# Designing a minibinder for a CheW-like domain-containing protein

The target is a bacterial CheW-like domain-containing protein.

Target sequence: MNESIQAKTDQIVVFSLDGMSYALSLKNVVRVIHAVEIRLLPKAPEIVPGIINVKGQIIPVIDIRKRFGLDAKEIDLDDRMIIADTGKRHVAILVDAVSGISDLASGQLAVAKETLPFAKHLRGVAKIADELILIYDLEQFLSLNEENELEQALKTKNR

Starting binder sequence: SRRERLARGMNKELAEVEAELTREYDKELIPALRAVFARMAREGQNGRIQIIPEADLRGIRKPLNEKFGPIWNKASSAIIAKYAAL

Folding the sequences together gives this model.
Amino acid sequence: MNESIQAKTDQIVVFSLDGMSYALSLKNVVRVIHAVEIRLLPKAPEIVPGIINVKGQIIPVIDIRKRFGLDAKEIDLDDRMIIADTGKRHVAILVDAVSGISDLASGQLAVAKETLPFAKHLRGVAKIADELILIYDLEQFLSLNEENELEQALKTKNR
Amino acid sequence: SRRERLARGMNKELAEVEAELTREYDKELIPALRAVFARMAREGQNGRIQIIPEADLRGIRKPLNEKFGPIWNKASSAIIAKYAAL
Repeated sequence: MNESIQAKTDQIVVFSLDGMSYALSLKNVVRVIHAVEIRLLPKAPEIVPGIINVKGQIIPVIDIRKRFGLDAKEIDLDDRMIIADTGKRHVAILVDAVSGISDLASGQLAVAKETLPFAKHLRGVAKIADELILIYDLEQFLSLNEENELEQALKTKNR
Repeated sequence: SRRERLARGMNKELAEVEAELTREYDKELIPALRAVFARMAREGQNGRIQIIPEADLRGIRKPLNEKFGPIWNKASSAIIAKYAAL
């Protein structure tokens, strides 16, 4: 019953990096956890510093600071990790904080299709009060080459 | 294998150029988005989340894509050609 009403509202999870607000679609978010130690994954793509183990599931971490061109930052145990589903796998994203969930009317995000790698990840831009929120398309975070490298690195780890 | 190592090297260089161009692109993109944001605030708001109109976003991104697209194409083609010769 409630599923059909909620399916008509796009929801986003708002998080922060270096004082800027970003968001992902709630549909992609599995859960938020406290940051945990990242273990090296040999031969992983540059954007993947390693993996974490969540209840026995091996989850690669994506360095979204590098993706966004932000300065590197050491993991702080007060940081959060967003566990998200890209449609191909679960990934973990290290963020400074998670602010909460906001509702969008369904279909409000109408962004022209972009082909440049550094432009296509932005799904839309919103504001709430005086805050600018950059809404990102998680499925565009890894290139096809990066996905292939990650898949191969994960297969080697399991052997 | 040598082929696998070359592919990883190429993808690393491509990722580095992509990250650098993302940073430079966003340095121009974000202030332009903030200017649109300021105009929306002056036109009144009800405290609800608002999406920046597609026309405004397109107007900001078009000149940036025209500036950075050729830079990406040139750098990425050079990297691909370099590794094809190895």

All structures and binding effects described here are computed, not measured.

## Round 1: K12Y and M40N

Problem: In the binder's first helix, Lys12 grazes target Glu46 and Met40 rests against target Lys127. True or false: K12Y with M40N strengthens predicted binding.

Solution: False; predicted binding gets weaker. No reliable pose emerges. Losing lysine's charge near Glu46 or methionine's long nonpolar side chain could be responsible.

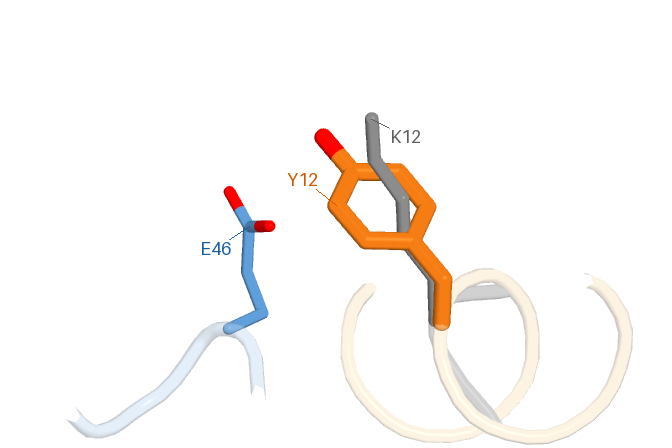
K12Y overlaid on the earlier pose beside target Glu46, with the old side chain gray, the new one orange and target residues blue. The close-ups each come from a single predicted structure, whose polar contacts are dashed; the text goes by what most predictions agree on, which may be fewer bonds.

## Round 2: T22L

Problem: Binder Thr22, in the first helix, sits against target Phe68. How would you describe the predicted impact of T22L on binding?

Solution: Negative, most likely. Leu22 keeps that contact and reaches target Phe118 and His121, but binder Glu18 leaves target Pro117 and the binder's own Phe68 leaves Phe118. The larger side chain may displace its neighbours.

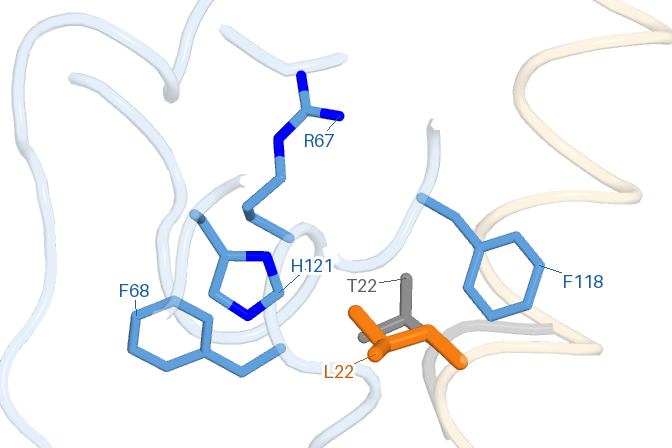
T22L with target Arg67, Phe68, Phe118 and His121.

## Round 3: I51V and R61F

Problem: Ile51, on the binder's strand, contacts target Leu104, Gln108 and Leu109. Arg61, in its second helix, forms a salt bridge with target Glu114 and hydrogen-bonds to the backbone of target Ala119. Should the I51V/R61F variant be expected to bind worse than the incumbent, the best design so far?

Solution: Yes, much worse, and the predicted pose is uncertain. Phenylalanine can make neither of arginine's polar bonds, and valine fills less space than isoleucine. Either change could matter.

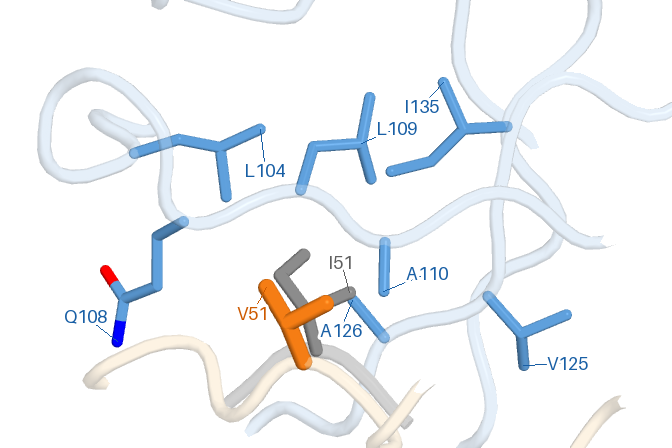
I51V with target Leu104, Gln108, Leu109 and nearby residues.

## Round 4: I30L and L33H

Problem: In the binder's first helix, Ile30 brushes target Met20 and Leu134, while Leu33 lies against target Val125 and Leu132. True or false: I30L with L33H strengthens predicted binding.

Solution: False; predicted binding gets far weaker, with no dependable pose. Polar histidine plausibly suits this hydrophobic patch poorly, though I30L may contribute.

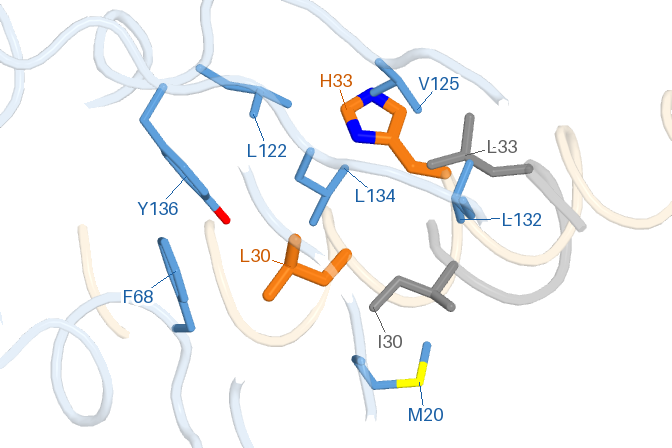
L33H and I30L with target residues including Met20, Val125, Leu132 and Leu134.

## Round 5: E18K and I52T

Problem: Glu18, in the binder's first helix, pairs with target Arg67, touches Pro117 and lies near the like-charged Glu146. Binder Ile52, just past the strand, meets target Val125 through packing and a backbone hydrogen bond. What impact on binding would you predict for E18K with I52T?

Solution: Strongly negative, most likely. The binder cannot be placed with confidence. Lysine would put a positive charge beside Arg67, and threonine would offer Val125 less nonpolar surface, so both edits are suspects.

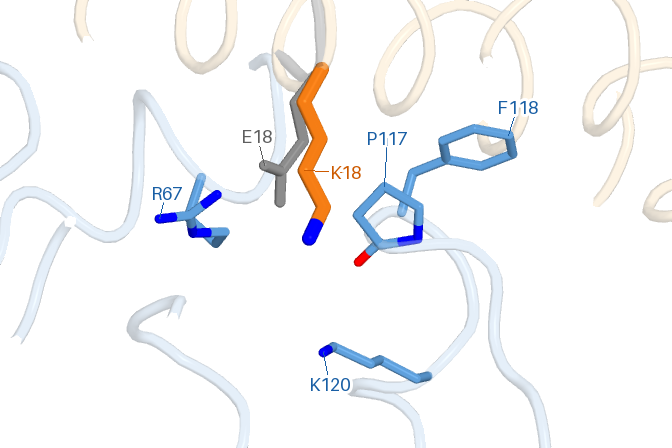
E18K overlaid on the earlier pose, with target Arg67, Pro117, Phe118 and Lys120.

## Round 6: Y25M

Problem: Binder Tyr25, in the first helix, leans on target Phe118 and Ala119. In deciding what to keep, should we expect Y25M to bind worse than the incumbent?

Solution: Yes, it is predicted to bind worse, and its pose is unresolved. Flexible methionine may be a poor substitute for a flat aromatic ring against Phe118.

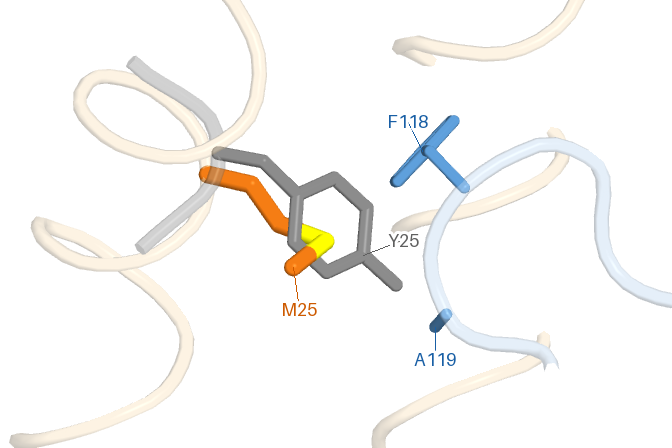
Y25M with target Phe118 and Ala119.

## Round 7: A19G

Problem: Binder Ala19, in the first helix, makes only glancing contact with target Lys66 and Gly69. True or false: A19G strengthens predicted binding.

Solution: True, predicted binding improves, and A19G joins the incumbent. Gly19 skims the target from Lys66 through Gly69. Binder Lys12 now rests on target Glu46 and binder Glu18 on target Arg67, although binder Tyr25 loses target Ala119. Glycine usually destabilizes helices, but removing the methyl group may let this one settle closer.

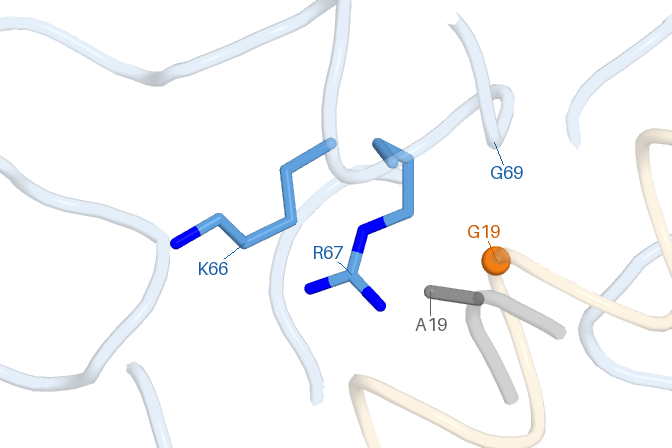
A19G with target Lys66, Arg67 and Gly69.

## Round 8: R23E and D26S

Problem: In the binder's first helix, Arg23 touches target Gly69 and forms a salt bridge with Asp71, while Asp26 grazes target Tyr136. How would you describe the predicted impact of R23E with D26S?

Solution: Very negative, most likely, with no trustworthy pose. Reversing the charge opposite Asp71 would turn attraction into repulsion, though the effect of D26S cannot be separated out.

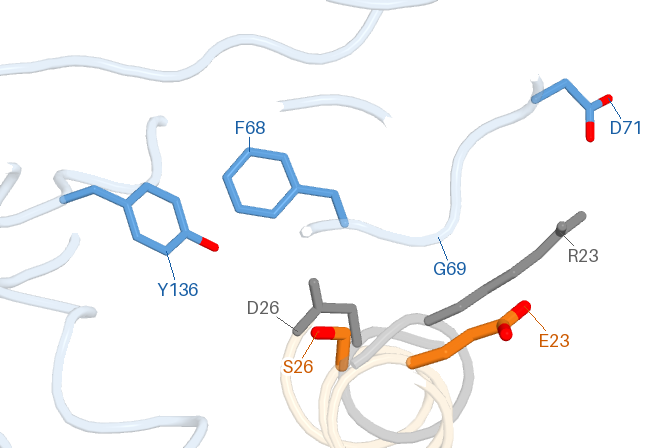
R23E and D26S with target Phe68, Gly69, Asp71 and Tyr136.

## Round 9: L21H and G69V

Problem: Leu21, in the binder's first helix, contacts target Phe118. The binder's Gly69, in its second helix, just reaches target Leu116 and Phe118. Should the L21H/G69V variant be expected to bind worse than the incumbent?

Solution: Yes, far worse, and the prediction gives no clear pose. Histidine brings polarity to a hydrophobic contact, and valine adds bulk where there may be little room. Either could disturb the fit around Phe118.

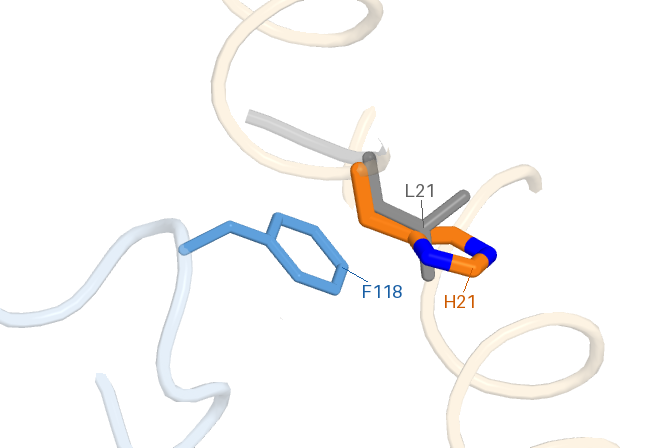
L21H overlaid on the earlier pose beside target Phe118.

## Round 10: I51Y

Problem: Ile51, on the binder's strand, nestles among target Leu104, Gln108, Leu109 and Ala126. True or false: I51Y strengthens predicted binding.

Solution: False; predicted binding gets much weaker, and the placement is unreliable. Tyrosine is probably too large for this site. Since the valine variant of round 3 also fared poorly, a close fit to isoleucine is plausible, although that variant carried a second edit.

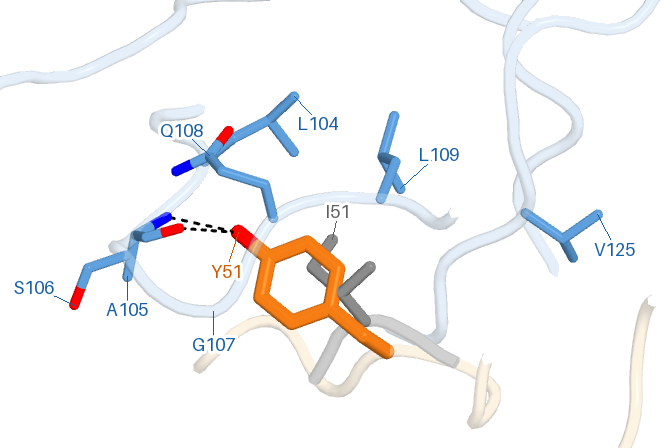
I51Y with target Leu104, Gln108, Leu109, Val125 and nearby residues.

## Round 11: E18P and F37I

Problem: In the binder's first helix, Glu18 contacts target Pro117 and forms a salt bridge with Arg67. Binder Phe37 covers target Val125, Ala126, Lys127 and Leu132. What impact on binding would you predict for E18P with F37I?

Solution: Strongly negative, most likely. No convincing pose is found. Proline removes the charge and tends to kink helices, while isoleucine lacks phenylalanine's broad face. The blame cannot be divided between them.

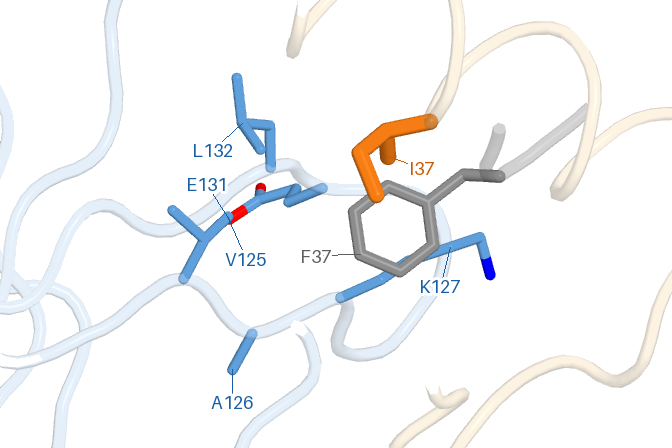
F37I with target Val125, Ala126, Lys127, Glu131 and Leu132.

## Round 12: I52K

Problem: Binder Ile52, in the loop after the strand, rests on target Val125 and shares a backbone hydrogen bond with it. Should we expect I52K to bind worse than the incumbent?

Solution: Yes, it is predicted to bind much worse, with no settled pose. Lysine could make the same backbone bond, so the loss probably comes from replacing a hydrophobic side chain. That reading also fits the threonine variant of round 5.

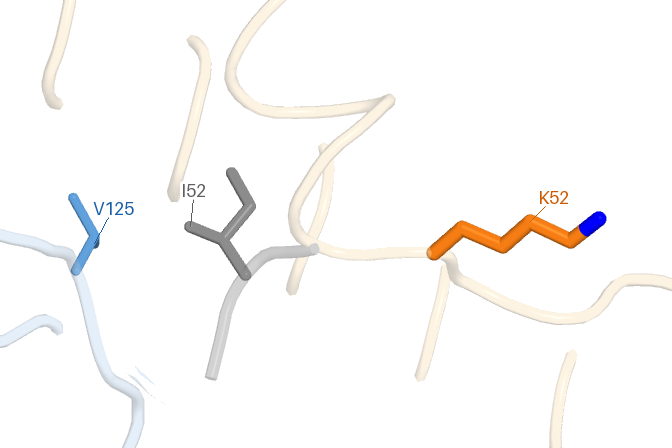
I52K overlaid on the earlier pose beside target Val125.

## Round 13: R61H

Problem: Arg61, in the binder's second helix, contacts target Leu122, forms a salt bridge with Glu114 and hydrogen-bonds to the Ala119 backbone. True or false: R61H strengthens predicted binding.

Solution: False; predicted binding gets far weaker. His61 still touches Glu114 but loses both polar bonds and the Leu122 contact, while other contacts shift in both directions. Histidine, like phenylalanine in round 3, probably lacks the reach and charge needed here.

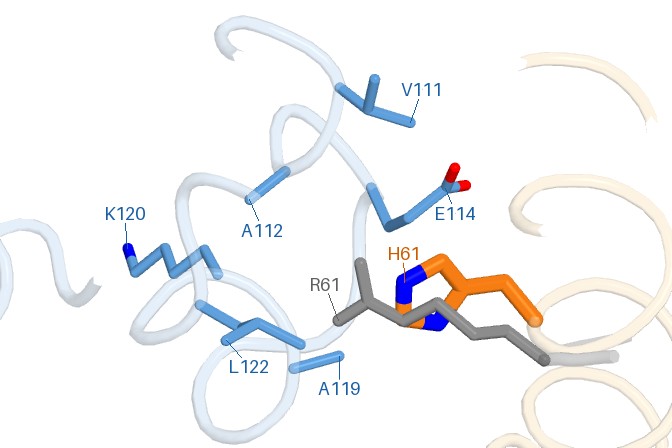
R61H with target Glu114, Ala119, Leu122 and nearby residues.

## Round 14: L21V and I30V

Problem: In the binder's first helix, Leu21 lies against target Phe118, and Ile30 against target Met20 and Leu134. How would you describe the predicted impact of L21V with I30V?

Solution: Positive, most likely, and both edits join the incumbent. Val21 keeps Phe118, and Val30 keeps Met20 but releases Leu134. Binder Arg48 gains a backbone hydrogen bond with target Ala129, while binder Ile49 loses target Leu104. Smaller side chains that remain hydrophobic may ease the fit, but neither edit can be credited alone.

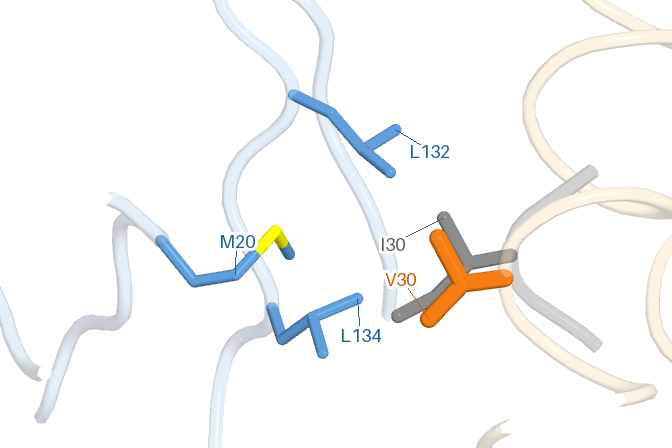
I30V with target Met20, Leu132 and Leu134.

## Round 15: N65D

Problem: Asn65, in the binder's second helix, hydrogen-bonds to target Glu114 and touches Leu116. Should the N65D variant be expected to bind worse than the incumbent?

Solution: Yes, much worse, by prediction. Asp65 keeps Leu116 but loses the hydrogen bond. Aspartate has nearly asparagine's shape, but it lacks the amide donor and probably repels Glu114.

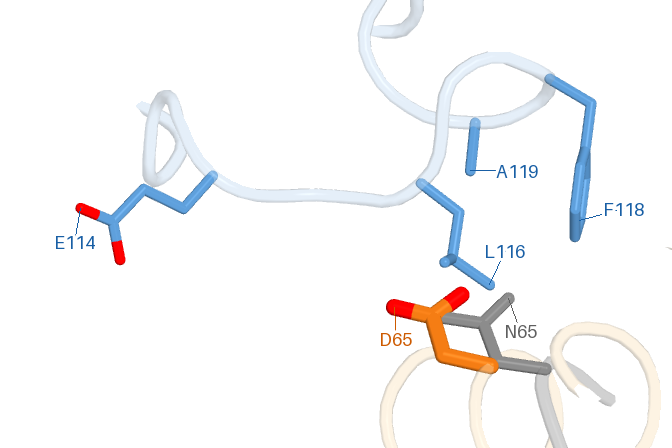
N65D with target Glu114, Leu116, Phe118 and Ala119.

## Round 16: N65Q

Problem: The incumbent retains Asn65, bonded to target Glu114 and resting on Leu116. True or false: N65Q strengthens predicted binding.

Solution: False; predicted binding gets far weaker, even though Gln65 preserves both interactions. Elsewhere, binder Thr22 gains target Phe118, while binder Lys12 and Glu18 lose their packing against target Glu46 and Arg67. The longer side chain may nudge the binder out of position, but the contacts do not fully explain so large a drop.

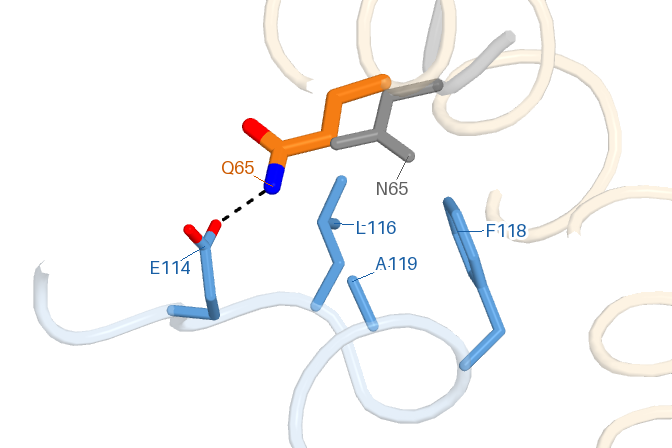
N65Q with target Glu114, Leu116, Phe118 and Ala119.

## Round 17: D26N

Problem: Binder Asp26, in the first helix, lies at the edge of contact with target Tyr136. What impact on binding would you predict for D26N?

Solution: Positive, most likely, and D26N joins the incumbent. Asn26 lightly brushes target Phe68 and Tyr136, and binder Arg23 regains its salt bridge with target Asp71. A neutral amide may be easier than a charge to accommodate beside these rings.

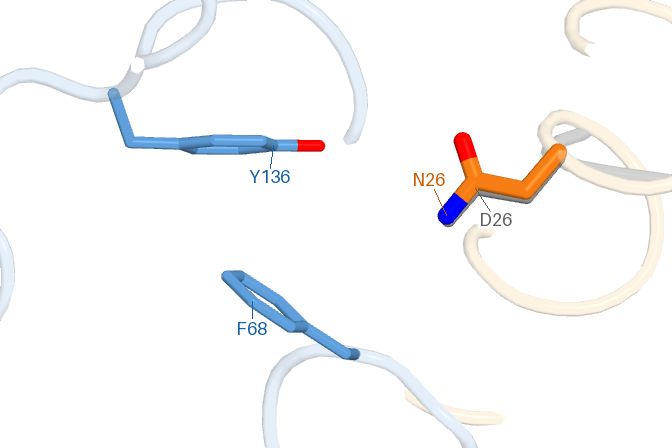
D26N with target Phe68 and Tyr136.

## What this target wants from a binder

The best design carries A19G, L21V, D26N and I30V. It is predicted to bind far better than the starting design, with a confidently modelled interface.

Final binder sequence: SRRERLARGMNKELAEVEGEVTREYNKELVPALRAVFARMAREGQNGRIQIIPEADLRGIRKPLNEKFGPIWNKASSAIIAKYAAL

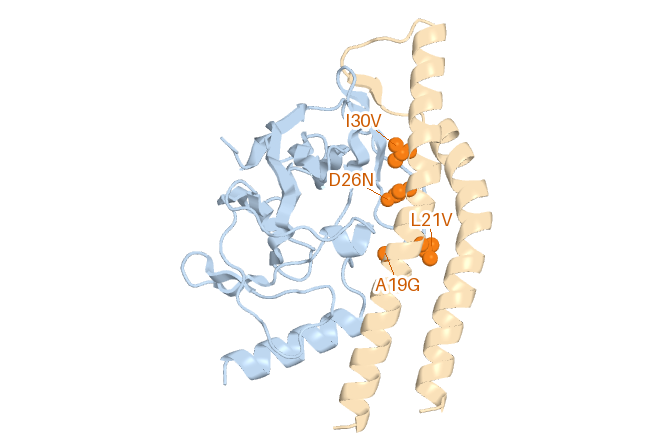
The final complex, with the target pale blue, the binder pale orange and side chains that differ from the start as orange spheres.

The predictions favor keeping the binder's hydrophobic contacts. Val21, Thr22, Tyr25, Phe68 and Trp72 gather around target Phe118, while Leu33 and Phe37 cover target Val125 and Leu132. Binder Arg48, Gln50 and Ile52 make backbone bonds to the target, and isoleucine is the preferred side chain among those tried at 51 and 52.

They also favor precise polar partners: a long, positive arginine at binder position 61 and a short amide at 65, both facing target Glu114. Binder Glu18 and Arg23 complement target Arg67 and Asp71, although they were changed only alongside other edits.

The predicted gains come from modest changes in the first helix: glycine at 19, valines at 21 and 30 together, and neutral asparagine at 26. The predictions argue against extra bulk at 22, 51 or 65, losing the ring at 25, polar side chains at hydrophobic contacts, and placing like charges face to face.